# Side-chain swaps in a minibinder against dihydroneopterin aldolase

A phenylalanine sits on a strand of the target, 7,8-dihydroneopterin aldolase from Chitinophagaceae, with a helical valine and several charged side chains nearby. An 83-residue minibinder is modelled against this patch. Every structure and binding outcome here is a computational estimate, and none has been measured.

Target sequence: MAGWMTVELKGLRFFAEHGMYAEEKKVGNEFEVDVIVNYKAPKKTISSIEETVNYVEIYRILEEEFKVRKLLLETLAMQICDKIQHVFPDIRNISISIKKINPPITNFTGYVGITYTKEFK

Starting binder: SKNVAERLVRKIKRTLEENPDSEFAGASQDTRNRLMIMLKFWAGRDIAELSEKIKQLIIDKLRDFFRQNGLEDLFEKFYKQAQ

This is the structural model for those sequences.
């Protein structure tokens, strides 16, 4: 009898240079990021961080990946996904949502964004 | 010699760091955290060397952020001081 563990990082805020427009590189945009990861729980109660998908490590991956400007949010999401899976090869699926808050669109209030969901194995 | 955008970013950042509970009393902790992230991004750059168009976009983004969070009067206070 095996359980499932869901790890959530939600409402994460970054300010970064992602986007197609040249001014976005200089001015920046606010981003909201959600990451949801599912893995098969071990049969015995977890007693060490090495047995987990460590959300501190996921956050570190997000921070590092957000430093390198991407023109497309899809590219950023897919590369984050690959990095997380590389560090935690036993995850079964991952969902990454990236929202650009108040993008540089005239008279626009709100966000534009993407969600990338990938299943492994 | 410094420009309005640079003075504005610097003043808001300093105020938020030193007197958040008094000067930003009407702002949630989430709003304060988001604002600090934005201010740190610009403070890490040489704002004075940016084009006037980019400087105005920074001011506009700050104004819009304050307005959307119910802090427009506070923004105008900082903006007037930066003039």
């Amino acid at each position: 009898m095996a359980g499932w563990m869901t790890v959530e990082l939600k409402g994460l805020r970054f300010f970064a240079e992602h986007g197609m427009y040249a001014e976005e590189k200089k001015v920046g945009n606010e981003f909201e990021v959600d990451v949801i990861v599912n893995y098969k729980a071990p049969k015995k109660t977890i007693s060490s961080i090495e047995e987990t998908v460590n959300y501190v490590e996921i956050y570190r991956i997000l921070e590092e990946e957000f430093k390198v400007r991407k023109l497309l949010l899809e590219t950023l999401a897919m590369q984050i996904c690959d990095k997380i899976q590389h560090v935690f090869p036993d995850i079964r699926n991952i969902s990454i949502s990236i929202k650009k808050i108040n993008p540089p669109i005239t008279n626009f209030t709100g966000y534009v964004g993407i969600t990338y969901t990938k299943e492994f194995k | 010699s410094k420009n309005v955008a640079e003075r504005l970013v610097r003043k808001i950042k300093r105020t938020l760091e030193e007197n958040p509970d008094s000067e930003f009393a009407g702002a949630s902790q989430d709003t304060r955290n988001r604002l600090m992230i934005m201010l740190k991004f610009w403070a890490g750059r040489d704002i004075a060397e940016l084009s006037e168009k980019i400087k105005q976009l920074i001011i506009d983004k700050l104004r819009d952020f304050f307005r959307q969070n119910g802090l427009e009067d506070l923004f105008e206070k900082f903006y007037k001081q930066a003039q």

At the start, binder helix 3 lays I37, M38, F41 and W42 against target F15, while helix 4 brings I54, L57 and K61 to target V27. Binder R34 and R45 form salt bridges with target E30 and E17, respectively. Each trial modifies the working design, the best one so far, and is compared with it.

## Trial 1: W42Y

As long as W42Y is included, the binder is predicted to outbind the starting design. Like tryptophan, this helix 3 tyrosine rests on target F15 and hydrogen-bonds to the backbone of target V27. It also packs against V27, and binder K61 gains a hydrogen bond to target N29. The smaller ring may fit better while still supplying a hydrogen-bond donor. The swap is kept.

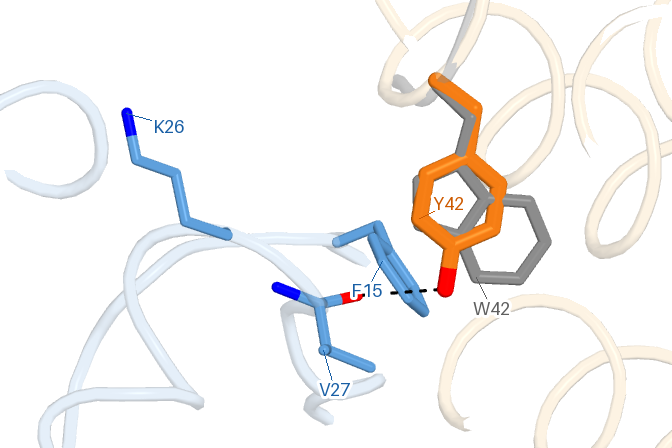
W42Y beside target F15, K26 and V27, with the old side chain gray, the new one orange and target residues blue. These views use one predicted model apiece and draw its polar contacts as dashes; the description keeps to bonds found in a majority of the models.

## Trial 2: Q29E and I37L

Re: Q29E with I37L, the modelled binder holds the target more tightly. Both lie in helix 3, where position 29 makes no lasting target contact before or after. Isoleucine 37 touches target R13 and F15, whereas leucine touches only R13, and binder I58 now reaches target V27. Neither swap is tested alone, so neither can take the credit. Both carry forward.

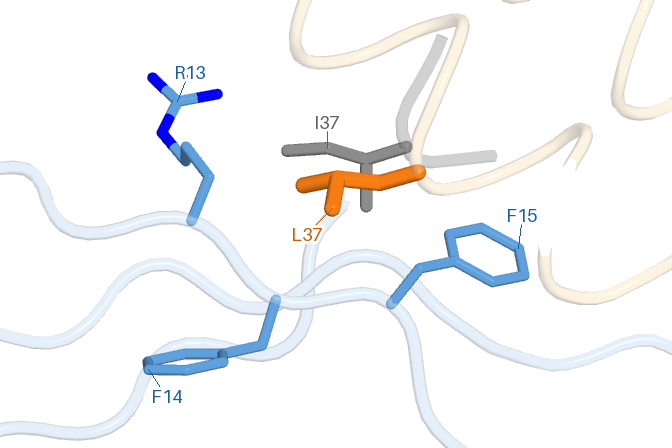
I37L with target R13, F14 and F15.

## Trial 3: R34Q

For the binder carrying R34Q, predicted association is strongly disfavored relative to the working design. Glutamine in this helix 3 position still touches target R13 and removes a close pairing of positive charges, but loses the salt bridge to target E30. Packing around target K26 and V27 also shifts. The bridge seems to outweigh any repulsion, and R34 stays.

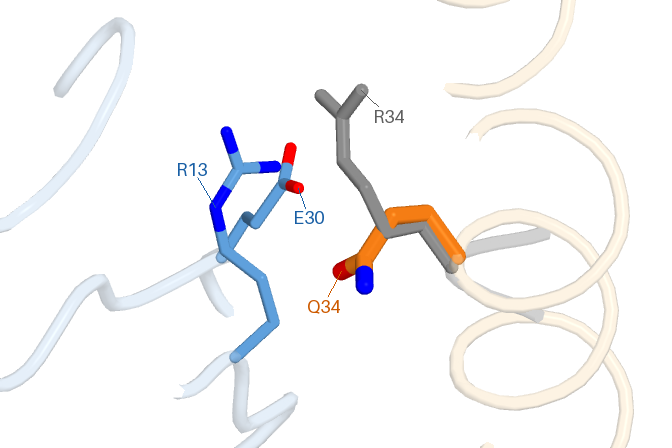
R34Q with target R13 and E30.

## Trial 4: L37Y

Introduced into the binder, L37Y gives a computed affinity that is severely compromised. Tyrosine leaves target R13 for F14 and F15, while binder K61 loses its contact with F15. The bulky ring may disturb how the helices sit. Leucine is retained.

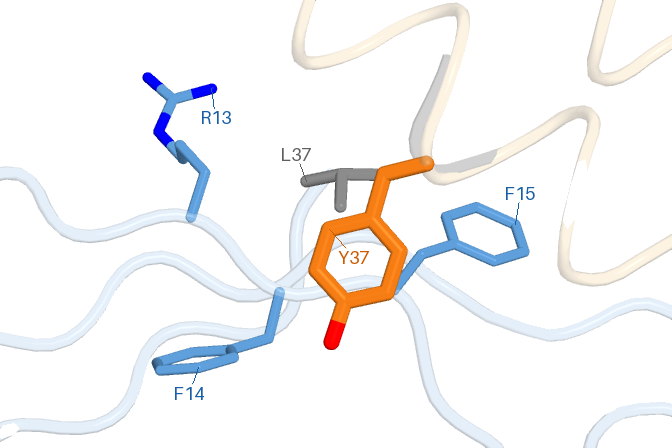
L37Y with target R13, F14 and F15.

## Trial 5: F41I and K61W

Per the model, binding after F41I and K61W moves sharply downward. In the working design, binder F41 spans target F15, A16, E17, V27 and G28, and binder K61 lies against F15 and V27. The variant cannot be placed reliably on the target, so its contacts are unknown, and either swap or both could be responsible. Both are dropped.

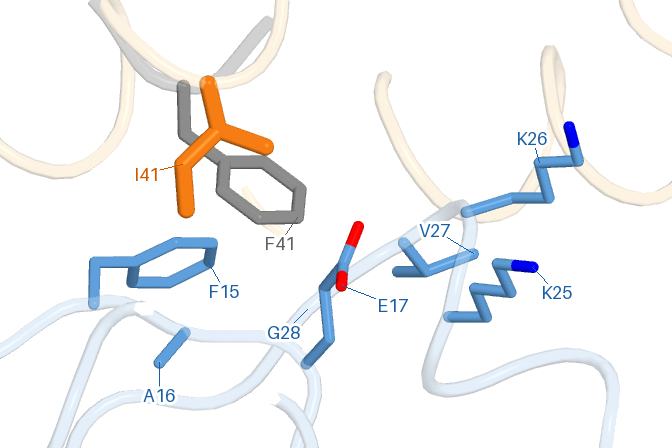
F41I, with the variant laid onto the earlier design's pose, near target F15, A16, E17, V27 and G28.

## Trial 6: Q68E

With Q68E, the binder is predicted to bind less tightly. Either side chain at this helix 4 position hydrogen-bonds to N102 in a target loop. Elsewhere, binder K53 loses a salt bridge to target E23. The added negative charge may matter, but the local contact does not explain the drop. Q68 remains.

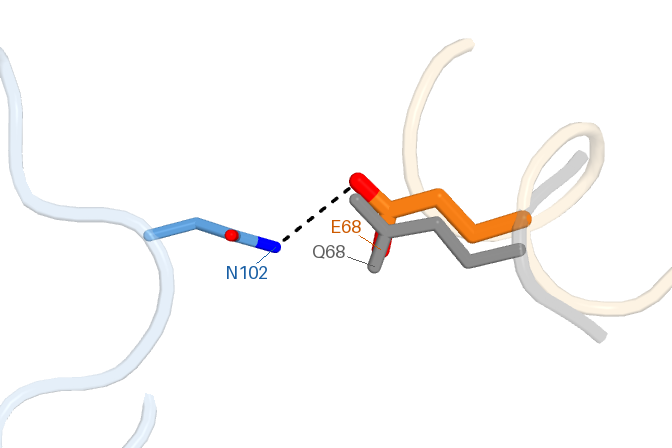
Q68E with target N102.

## Trial 7: F41P

As long as F41P is included, the binder is expected to fall far short of the working design. No dependable bound arrangement emerges. Proline removes the ring that covers target F15 and its neighbors, and, lacking a backbone NH, may also distort helix 3. The swap is discarded.

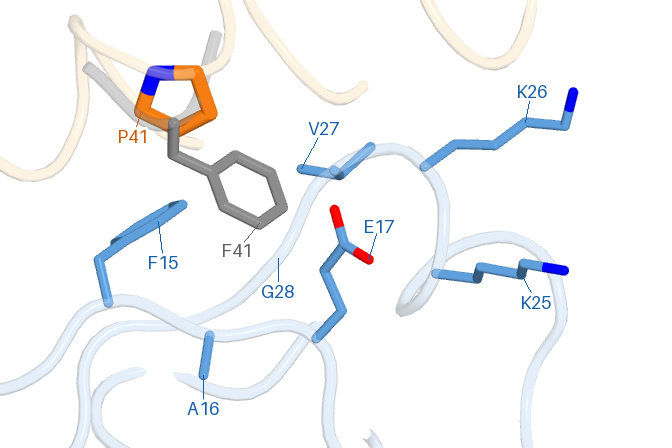
F41P with target F15, A16, E17, V27 and G28.

## Trial 8: L37F

Re: L37F, the modelled binder holds the target much more loosely. Phenylalanine keeps leucine's contact with target R13, but binder I58 comes away from target V27. Since tyrosine also fares badly here, aromatic bulk is a likelier problem than tyrosine's hydroxyl. L37 stays.

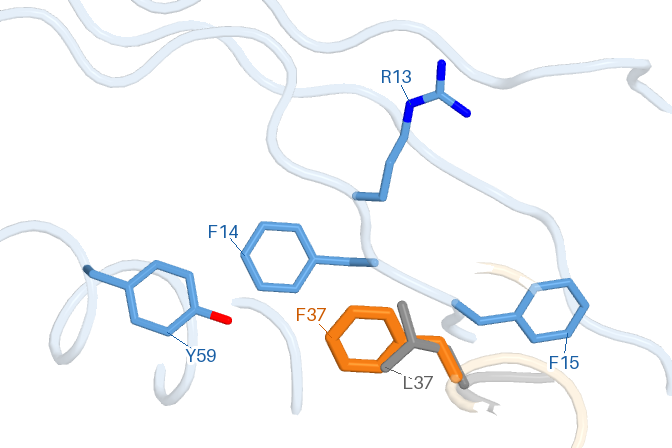
L37F with target R13, F14, F15 and Y59.

## Trial 9: I54R

For the binder carrying I54R, computed association is disfavored. This helix 4 isoleucine sits against target E23 and V27. Arginine keeps V27, trades E23 for target K26 and hydrogen-bonds to the backbone of target A22. These additions apparently cannot replace the fit of a compact, branched hydrophobic side chain. I54 is retained.

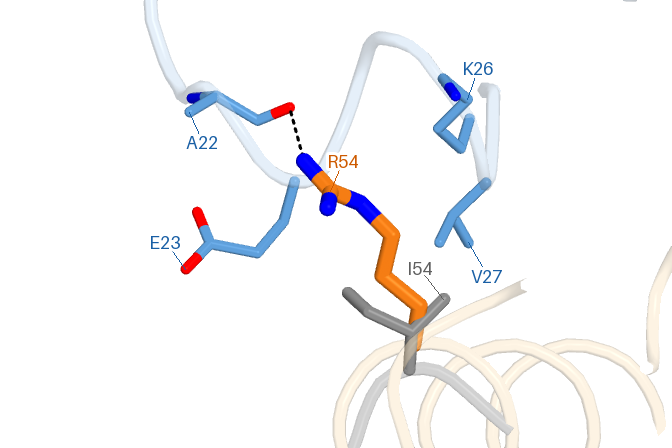
I54R with target A22, E23, K26 and V27.

## Trial 10: M38R

Introduced into the binder, M38R lowers the predicted affinity. Arginine preserves methionine's contact with target F15 and adds a salt bridge to target E30. However, binder I58 loses target V27, and binder K61 loses F15. A charge beside this nonpolar patch may cost more than the bridge returns. M38 stays.

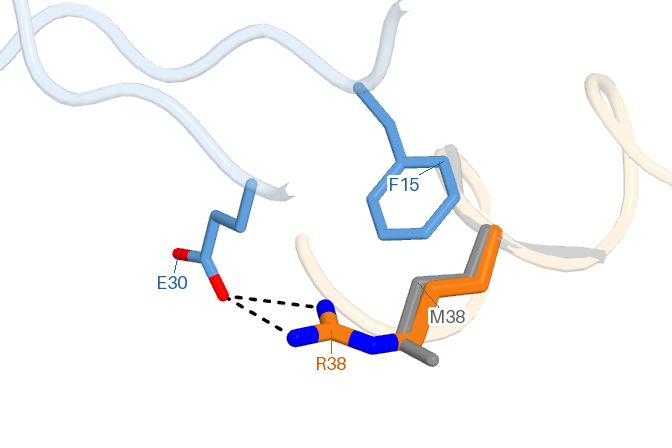
M38R with target F15 and E30.

## Trial 11: I54Q

Per the model, binding after I54Q falls steeply. Glutamine touches target V27 but gives up E23. Binder K61 also leaves target F15, although binder F41 gains target K26. Together with the arginine result, this suggests that position 54 prefers a nonpolar side chain. The working design is unchanged.

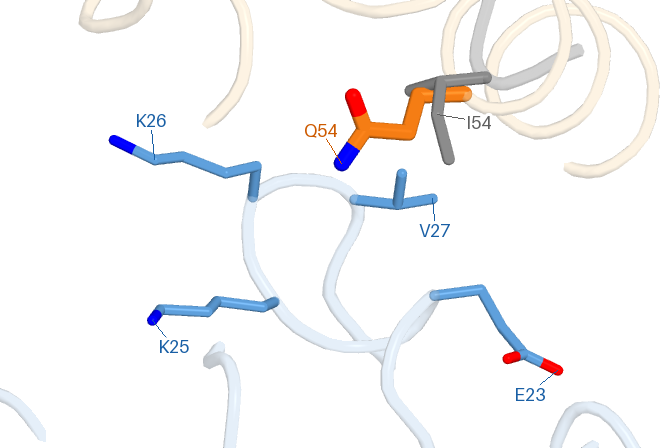
I54Q with target E23, K25, K26 and V27.

## Trial 12: L50Y

With L50Y, the binder appears in the model to bind more tightly. Both side chains at this loop position lean on target K26, which binder I54 now touches too. Meanwhile, binder F41 loses target V27, and binder K53 loses its bridge to target E23. A flat ring may cover the lysine's hydrocarbon stem better, though the contacts alone do not settle this. The swap joins the working design.

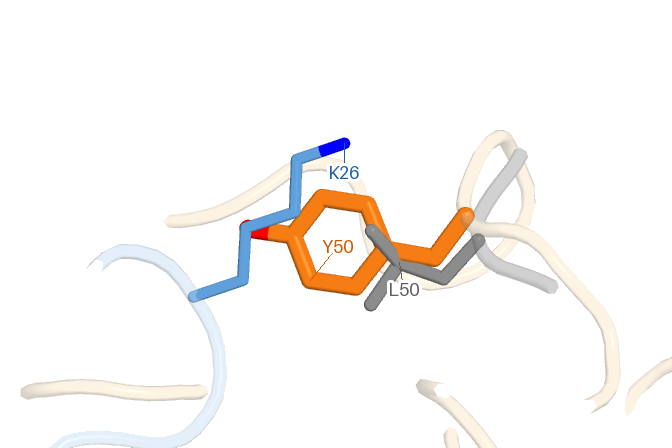
L50Y with target K26.

## Trial 13: L57R

As long as L57R is included, the binder is predicted to track the working design closely. On helix 4, arginine keeps leucine's contact with target V27 and replaces packing against target E23 with a salt bridge. The exchange seems to break even, and L57 is kept.

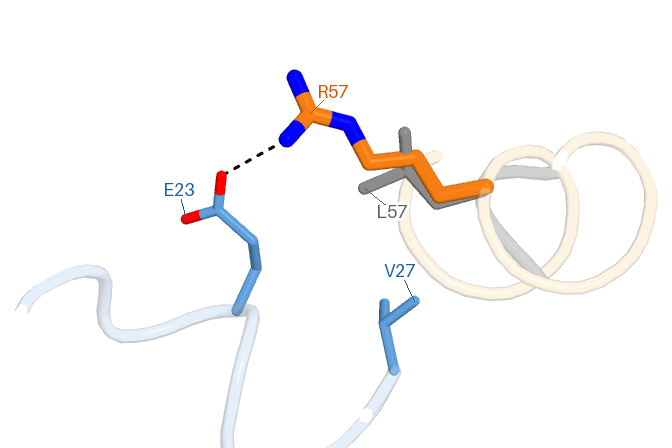
L57R with target E23 and V27.

## Trial 14: F41V

Re: F41V, the prediction is much looser binding. Valine reaches only target F15, giving up the ring's contacts with A16, E17 and G28. Hydrophobic character alone seems insufficient here without phenylalanine's reach, and valine is also less suited to a helix. F41 remains.

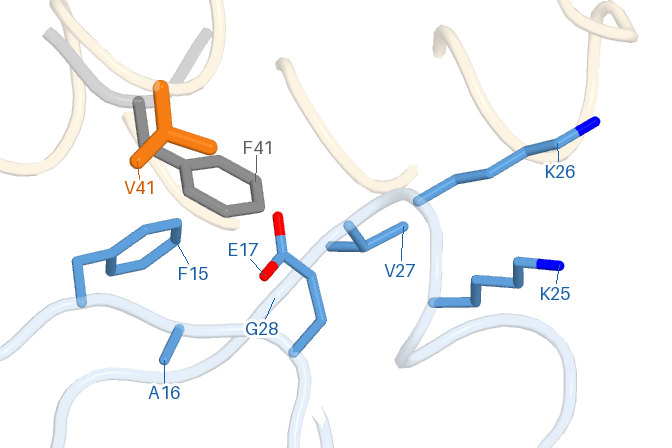
F41V with target F15, A16, E17, V27 and G28.

## Trial 15: K61V

For the binder carrying K61V, modelled association is less favorable than for the working design. Lysine stretches from helix 4 to target F15 and V27, while valine only grazes V27. Lysine's long hydrocarbon stem probably provides packing that a short side chain cannot. The swap is dropped.

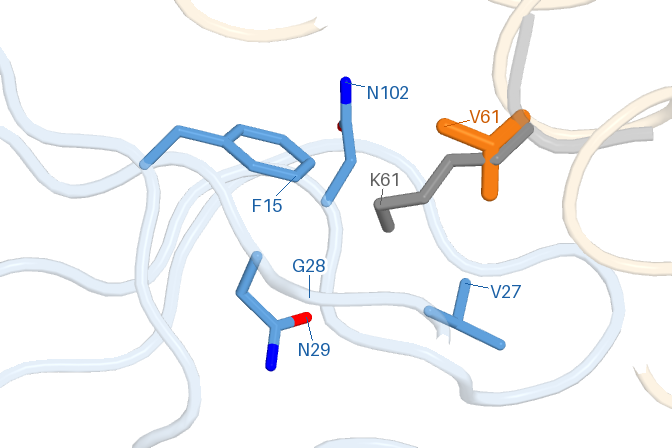
K61V with target F15, V27, G28, N29 and N102.

## Trial 16: M38K

Introduced into the binder, M38K compromises the computed affinity. Lysine stays on target F15 and gains a salt bridge to target E30, as arginine does, but with no contacts lost elsewhere. This supports the inference that charge itself is costly here, perhaps because it must shed water beside F15. Methionine is retained.

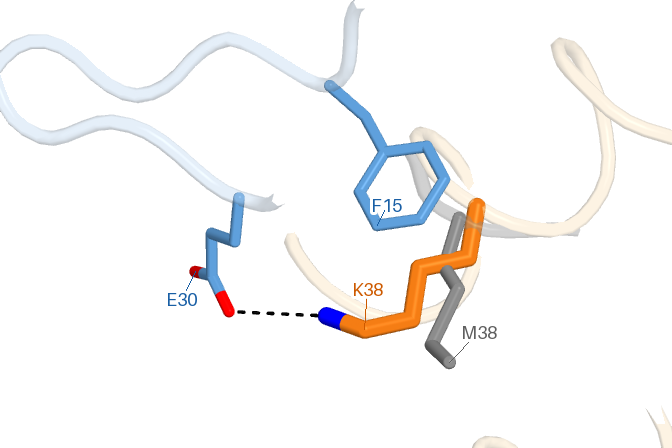
M38K with target F15 and E30.

## The resulting design: Q29E, I37L, W42Y and L50Y

The best design overall comes from trial 12. It is predicted to bind far better than the start, and its interface is modelled with confidence.

Final binder: SKNVAERLVRKIKRTLEENPDSEFAGASEDTRNRLMLMLKFYAGRDIAEYSEKIKQLIIDKLRDFFRQNGLEDLFEKFYKQAQ

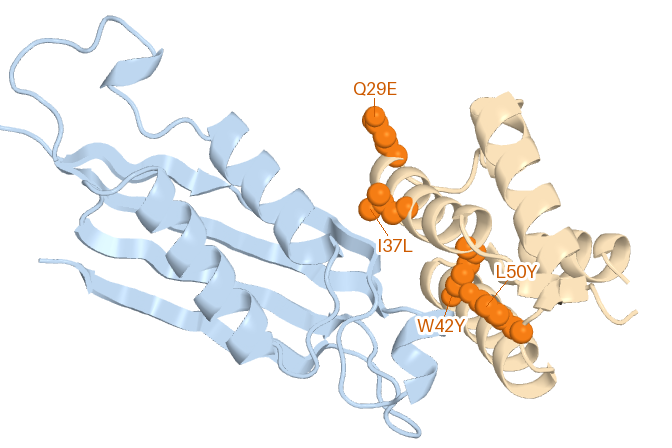
The whole final complex, with the target pale blue, the binder pale orange and side chains that differ from the start as orange spheres.

## What this target wants

The predictions favor a largely nonpolar cover over target F15 and V27. On the binder, this means phenylalanine's broad ring at 41, uncharged methionine at 38, hydrophobic isoleucine at 54 and a long side chain such as lysine at 61. Tyrosine is favored at 42, where it both packs and hydrogen-bonds to the target backbone, and at 50, against target K26.

Around that center, the predictions favor keeping binder R34 paired with target E30, and glutamine over glutamate at 68. Binder position 57 accepts leucine or arginine. The bridge from binder R45 to target E17 is present in the final design but is untested.

The swaps to avoid in the binder are aromatic rings at 37, smaller side chains at 41 or 61, polar ones at 54 and positive charge at 38. A new salt bridge does not by itself improve predicted binding: those added at 38 and 57, each in place of a hydrophobic residue, at best break even.